Student: The target is small ribosomal subunit protein bS6 from Acidimicrobiaceae.

Target sequence: MREYELALITSPALDEEARTALFDRIRSIVNQGGGAITQEAHWGRRMLAYPIAHRTDGAYSFLRLHAEPATIDELDRVLSIADGVLRHKTIRLPDALAANGKIPLLGAPGRA

Starting binder: SGDDEEAAEEAYVIEYLMQFGEDWFEEELKRPGISEEEKRRLRAAFKRNRRKYQDELKEIRNQ

Structure prediction before any mutation:
Amino acid sequence: MREYELALITSPALDEEARTALFDRIRSIVNQGGGAITQEAHWGRRMLAYPIAHRTDGAYSFLRLHAEPATIDELDRVLSIADGVLRHKTIRLPDALAANGKIPLLGAPGRA
Amino acid sequence: SGDDEEAAEEAYVIEYLMQFGEDWFEEELKRPGISEEEKRRLRAAFKRNRRKYQDELKEIRNQ
Repeated sequence: MREYELALITSPALDEEARTALFDRIRSIVNQGGGAITQEAHWGRRMLAYPIAHRTDGAYSFLRLHAEPATIDELDRVLSIADGVLRHKTIRLPDALAANGKIPLLGAPGRA
Repeated sequence: SGDDEEAAEEAYVIEYLMQFGEDWFEEELKRPGISEEEKRRLRAAFKRNRRKYQDELKEIRNQ
């Protein structure tokens, strides 16, 4: 198992049911792969750094994952075609950082 | 004190959005099939939106 952070931008037009289903799907994939979601951060609706699918804002979410690489590959495939996902990115966290129990602030990309 | 902590947290979020947006933006420019016209539009929008983030940071830090 390795530590990852999934960064996710979703359309602000997703209704609550669709949003819940999306996150339930993510949890299901991770759990079925034998992993776990260890932390979540939701920053709400924020201005995008550039327009994505003609949207100027999106809802930011960050999930800390304990997972096998194959589970991350499945997440990438599912999120690439999921309705209402504007962008997603999975960042593998350094083993030394994860092993020390010092996890960067959720939402912080690979601080050295 | 509590207001200082909230301002620091919001500034951190804005800085993260700029850095994360920059990283994601550079990957977007490498996307297969992207035209030079689309790259030019994206660069212009990114520059404008980065300026807005910077202005927001100045406002937060001047409070």

Tutor: All the structures and binding outcomes we discuss are computed, and none is measured.

Student: The first trial makes Y12F and F25V. Binder Tyr12 rests on target Leu105, and binder Phe25 on target Tyr50. What happens?

Tutor: The pair is expected to reduce affinity sharply, and no reliable bound structure emerges. Valine may be too short to reach Tyr50, but the lost hydroxyl at position 12 could also matter.

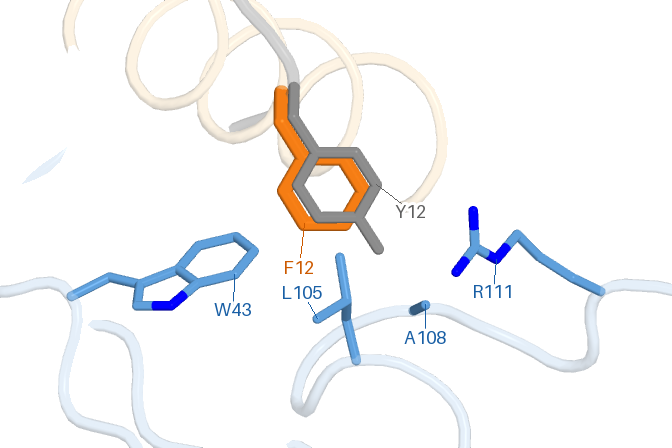
Y12F is overlaid on the earlier pose near target Trp43 and Leu105, with the old side chain gray, the new one orange and target residues blue. Throughout, dashed lines are the polar contacts of just the one model drawn; a bond that most other predictions lack is treated as absent in the text.

Student: What about V13L with E27M? Binder Val13 touches target Trp43, and binder Glu27 forms a salt bridge with target Lys89.

Tutor: Together they are expected to hurt badly, leaving the binder's placement uncertain. Methionine cannot keep the charge pair, and leucine might crowd the tryptophan.

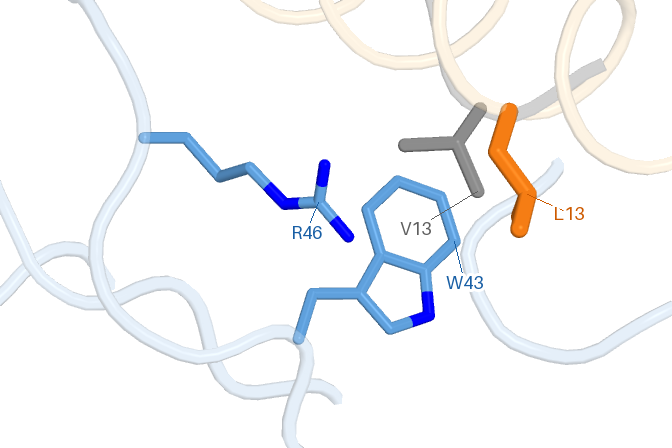
V13L is overlaid on the earlier pose beside target Trp43 and Arg46.

Student: E56R changes a glutamate in the binder's second helix that has no steady target contact. How does it fare?

Tutor: It is expected to reduce affinity greatly, with no dependable pose. The contacts do not explain this result.

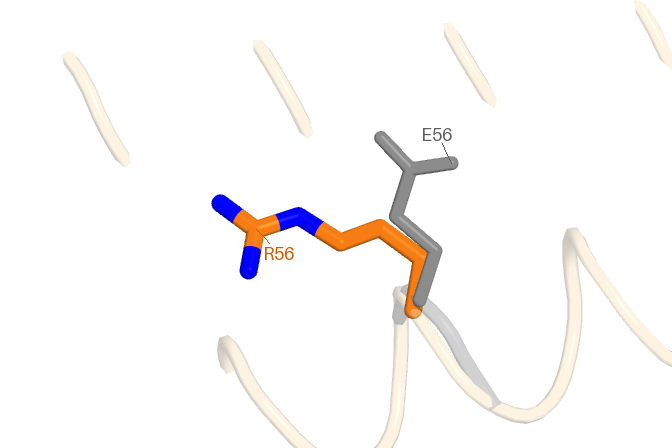
E56R is overlaid on the earlier pose, with no target residue near enough to draw.

Student: And F25S with E28Q? Both original residues lie against target Tyr50, and Glu28 also pairs with target Arg87.

Tutor: This is expected to hurt severely, and the complex becomes uncertain. Losing an aromatic ring and a negative charge plausibly weakens that patch, though their effects cannot be separated.

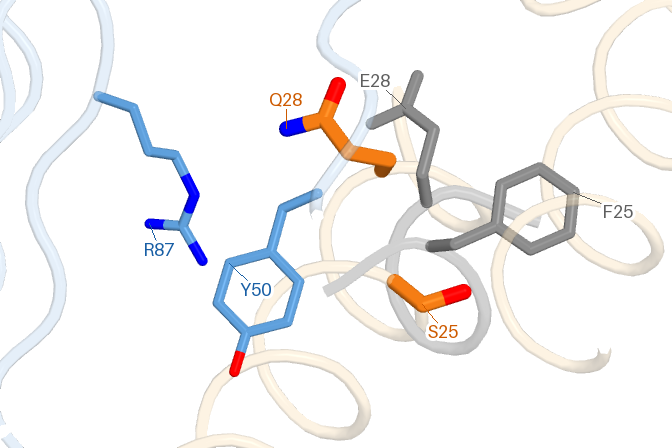
F25S and E28Q appear with target Tyr50 and Arg87.

Student: Binder Tyr53 lies against target Met47 and Ala49 and hydrogen-bonds to their backbone. What does Y53M do?

Tutor: It is expected to reduce affinity. Met53 keeps only the Met47 packing, while binder Leu17 gains contact with target Phe62. The likely cost is the tyrosine hydroxyl, whose hydrogen bonds methionine cannot replace.

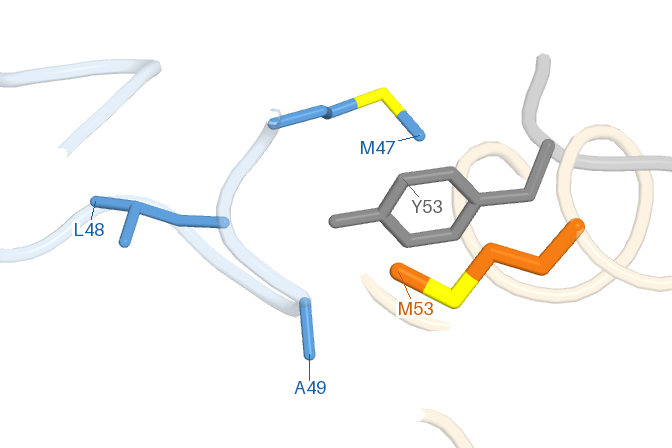
Y53M is shown beside target Met47, Leu48 and Ala49.

Student: Binder Leu17, in the first helix, sits among target Trp43, Arg46 and Tyr60. What about L17F?

Tutor: That mutation is expected to hurt a great deal, and it yields no trustworthy pose. A rigid ring may fit poorly among those large neighbors.

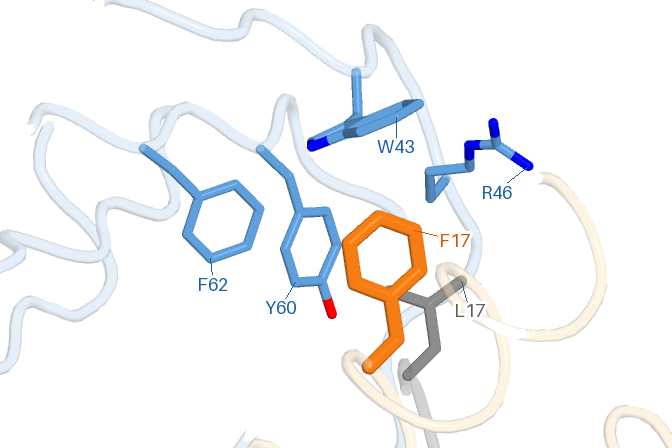
L17F is shown among target Trp43, Arg46, Tyr60 and Phe62.

Student: Next come L42F and K52F. Binder Leu42 grazes target Tyr50 and Pro51, while binder Lys52 leans on target Met47.

Tutor: They are expected to reduce affinity steeply. New contacts cannot be assigned reliably, but extra bulk at either site might keep the second helix from settling against this target loop.

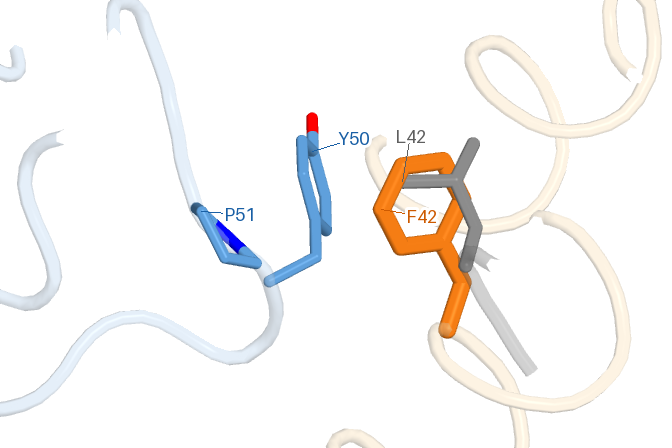
L42F appears next to target Tyr50 and Pro51.

Student: Binder Gln19 only brushes target Pro109. How does Q19L turn out?

Tutor: It is expected to hurt heavily, with no clear binding arrangement. So faint a contact offers little explanation.

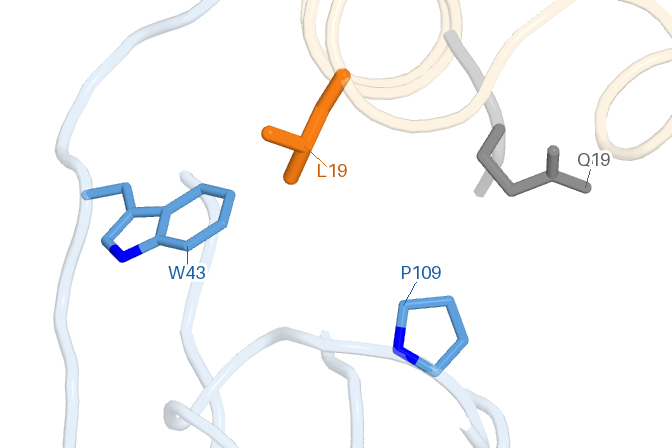
Q19L is overlaid on the earlier pose near target Trp43 and Pro109.

Student: What of N49L with Y53W? Binder Asn49 and Tyr53 both touch target Met47 and Ala49. Asn49 hydrogen-bonds to the target backbone at Leu48, and Tyr53 does so at Met47 and Ala49.

Tutor: The combination is expected to reduce affinity drastically, and the pose is unresolved. Leucine's side chain cannot hydrogen-bond, and tryptophan places its donor differently, so the exposed loop backbone probably loses its partners.

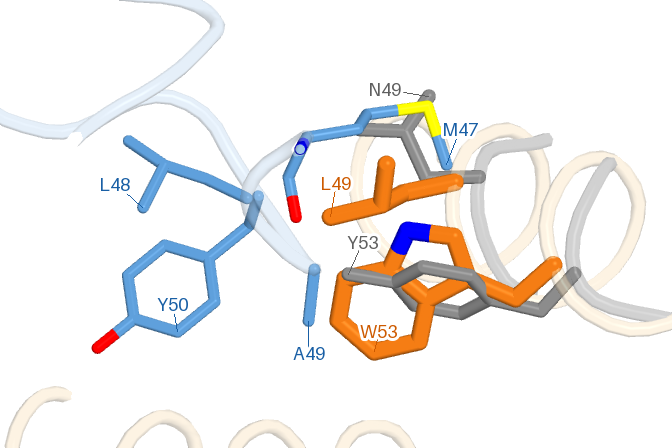
N49L and Y53W are overlaid on the earlier pose along target Met47 through Tyr50.

Student: Then L17M and A45S? Binder Leu17 contacts target Trp43, Arg46 and Tyr60, and binder Ala45 meets target Pro51.

Tutor: These are expected to hurt. Met17 keeps Arg46 and Tyr60 but loses Trp43, Ser45 still meets Pro51, and binder Tyr16 gains contact with target Glu5. Flexible methionine may fill the site less well than leucine, though serine could contribute.

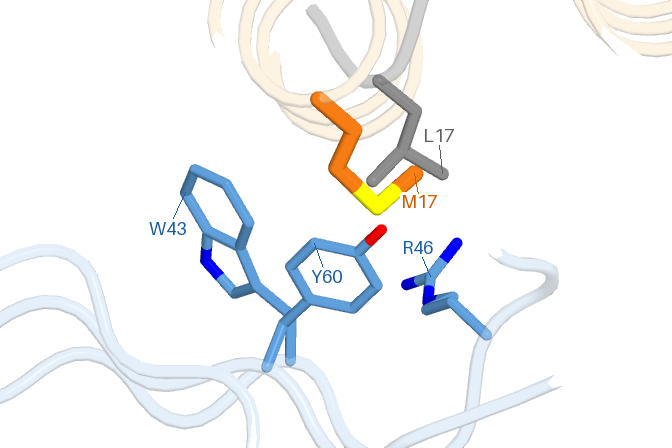
L17M is shown with target Trp43, Arg46 and Tyr60.

Student: How about Y12E with E28Y? Binder Tyr12 touches target Leu105, and binder Glu28 touches target Tyr50 and pairs with target Arg87.

Tutor: This trial is expected to hurt greatly, and it gives no convincing complex. Putting a charge beside leucine or giving up the salt bridge could each be responsible.

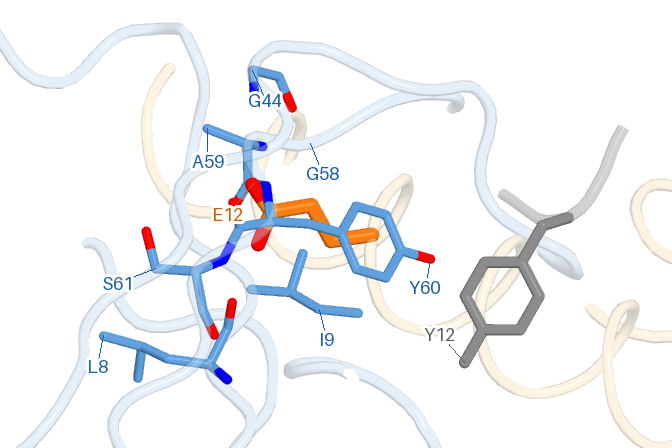
Y12E is overlaid on the earlier pose, with target residues including Leu8, Ile9 and Tyr60.

Student: The running best is still the starting design. Its Trp24 lies against target Ala7, Ile9, Arg87, His88 and Lys89. What does W24M do?

Tutor: It is expected to enhance affinity greatly, and it becomes the running best. Met24 keeps Ile9 and Arg87, reaches target Tyr50 and Ile52, and makes a backbone hydrogen bond to Tyr50. Binder Glu28 and Ala45 lose their packing against target Tyr50 and Pro51, respectively. A slimmer, flexible hydrophobic chain probably fits better between the target's strands and loop.

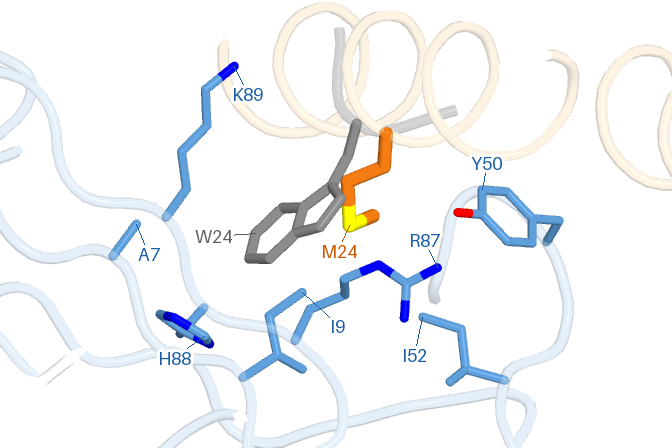
W24M is shown among target Ala7, Ile9, Tyr50, Ile52, Arg87 and Lys89.

Student: With Met24 carried forward, binder Phe20 covers target Ala7, Ile9, Tyr60 and Lys89. What about F20D?

Tutor: It is expected to reduce affinity sharply. Asp20 forms salt bridges with target Arg87 and Lys89 and hydrogen-bonds to Tyr60, while binder Asn49 loses target Met47. The new polar contacts apparently cannot repay the lost hydrophobic packing and the cost of stripping water from a charge.

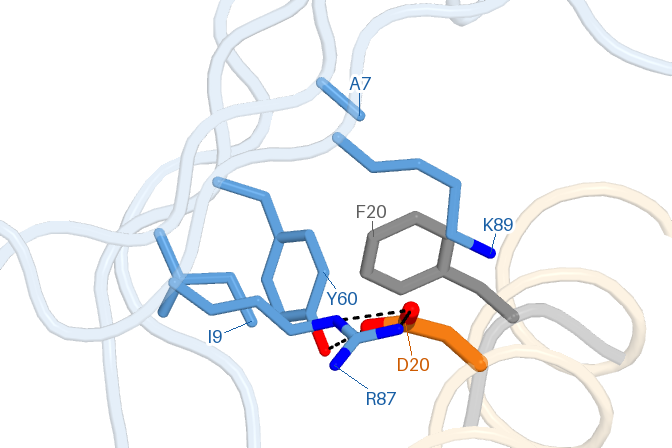
F20D is shown with target Ala7, Ile9, Tyr60, Arg87 and Lys89.

Student: Binder Glu10 makes a salt bridge with target Arg46. How does E10F fare?

Tutor: The swap is expected to hurt badly. Phe10 hardly reaches Arg46, and binder Tyr53 loses its hydrogen bond to target Ala49. Binder Tyr16, Glu28 and Ala45 gain contacts, but the charge pair seems to matter more.

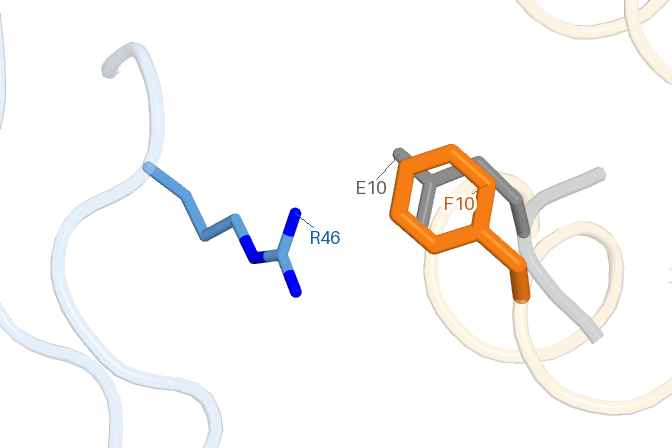
E10F appears beside target Arg46.

Student: And L17A with D23N? Binder Leu17 still sits among target Trp43, Arg46 and Tyr60, and binder Asp23 forms a salt bridge with target Lys89.

Tutor: They are expected to reduce affinity by a wide margin. Ala17 reaches only Tyr60, Asn23 makes a hydrogen bond in place of the salt bridge, and binder Glu28 regains target Tyr50. An underfilled site, the missing charge or both could be the cause.

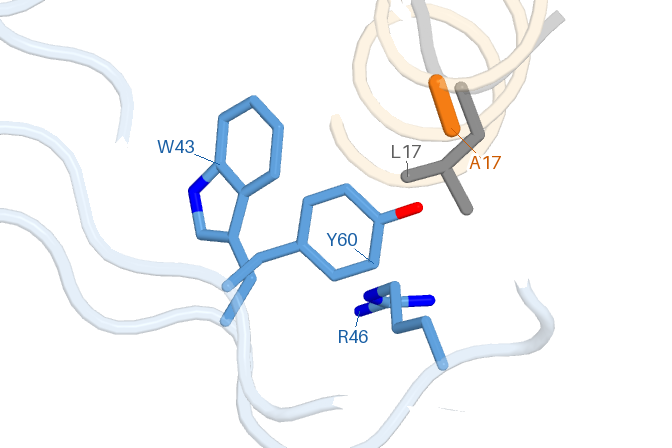
L17A is shown with target Trp43, Arg46 and Tyr60.

Student: What if that same leucine, against the same target residues, changes alone through L17Y?

Tutor: This is expected to hurt severely, and the binder cannot be placed reliably. Alongside L17F, it suggests that the site does not accommodate an aromatic ring.

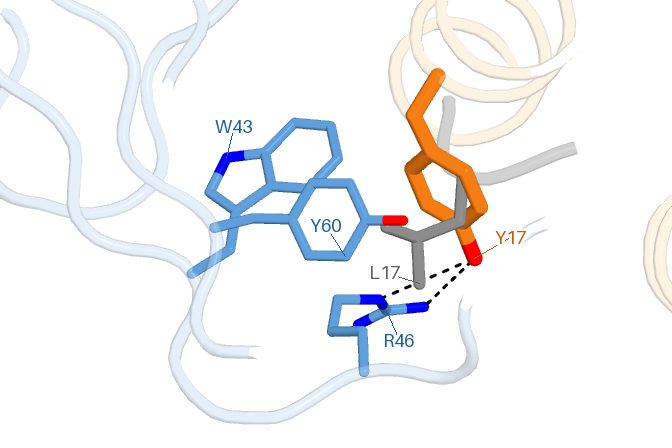
L17Y appears among target Trp43, Arg46 and Tyr60.

Student: Next are E9F and K52E. Binder Glu9 touches target Pro109 and pairs with target Arg111, while binder Lys52 rests on target Met47.

Tutor: The two are expected to reduce affinity. Phe9 lies against target Ala108 and Arg111, Glu52 keeps Met47, and binder Glu28 regains target Tyr50. The lost salt bridge is a plausible cause, but so is the charge reversal at position 52.

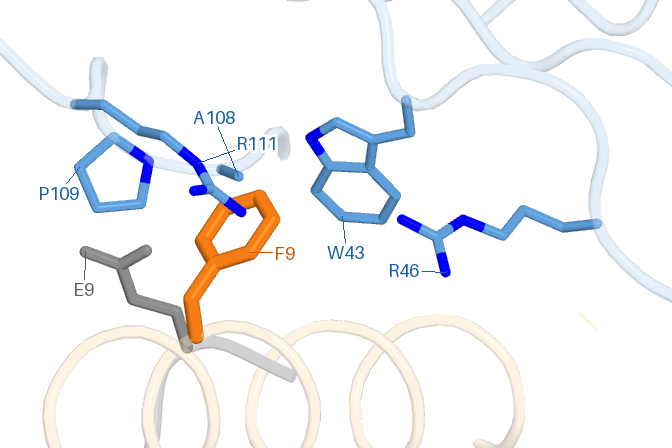
E9F is shown near target Ala108, Pro109 and Arg111.

Student: What about Y16K with F46Y? Binder Tyr16 lies against target Trp43 and Phe62, and binder Phe46 against target Ala49.

Tutor: This pair is expected to help, and it becomes the running best. Lys16 keeps both aromatic neighbors and adds a salt bridge with target Glu5, although it sits near the like charge of target Arg64. Tyr46 still touches Ala49. Binder Asp23 and Glu28 gain packing against target Lys89 and Tyr50, respectively, while binder Leu17 loses Trp43. Lysine may suit the site by combining a hydrocarbon stem with a charged tip, but neither mutation is tested alone.

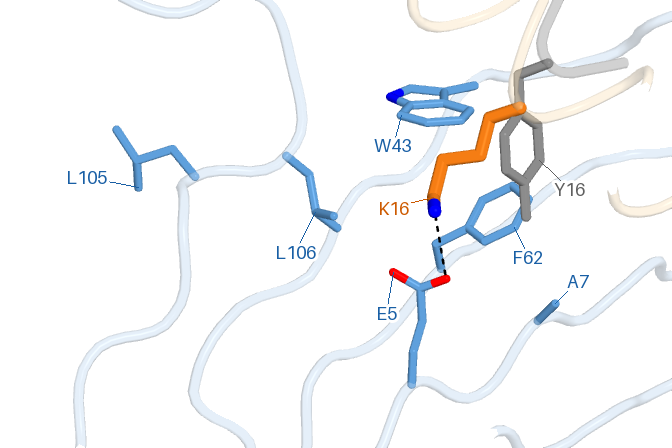
Y16K is shown with target Glu5, Trp43 and Phe62.

Student: Which design is best overall?

Tutor: The one carrying W24M, Y16K and F46Y, which together are expected to enhance affinity greatly over the start. Its interface is predicted with confidence.

Final binder: SGDDEEAAEEAYVIEKLMQFGEDMFEEELKRPGISEEEKRRLRAAYKRNRRKYQDELKEIRNQ

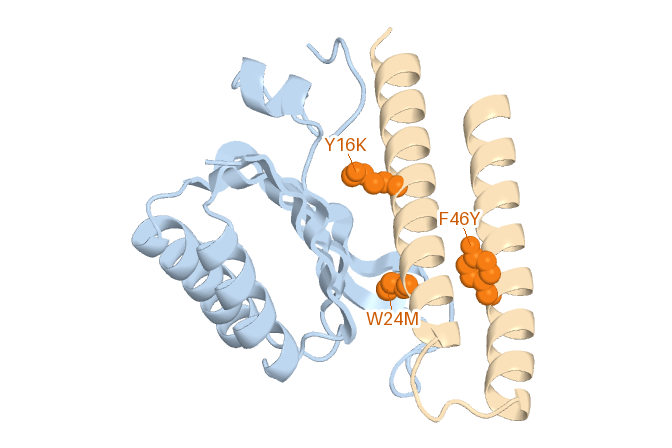
The whole final complex shows the target in pale blue, the binder in pale orange and the side chains that differ from the start as orange spheres.

Student: So what does this target want from a binder?

Tutor: The predictions favor a hydrophobic center on the binder's first helix, with side chains sized to fit. That means leucine at 17 against target Arg46 and Tyr60, phenylalanine at 20 over target Ala7 and Ile9, and methionine at 24 between target Ile9 and Tyr50. Binder Tyr12 and Val13 cover target Trp43, and binder Phe25 meets Tyr50.

Around that center, they favor complementary charges. Binder Glu9, Glu10, Glu27 and Glu28 pair with target Arg111, Arg46, Lys89 and Arg87, respectively, and binder Lys16 pairs with target Glu5. On the second helix, they favor hydrogen-bonding side chains, Asn49 and Tyr53, along the target backbone from Met47 to Ala49.

They disfavor aromatic rings at binder position 17, aspartate at 20, bulky tryptophan at 24, and giving up the acid at 10 or the tyrosine at 53. Q19L and E56R are also expected to hurt greatly, so a position with little target contact is not automatically free to change.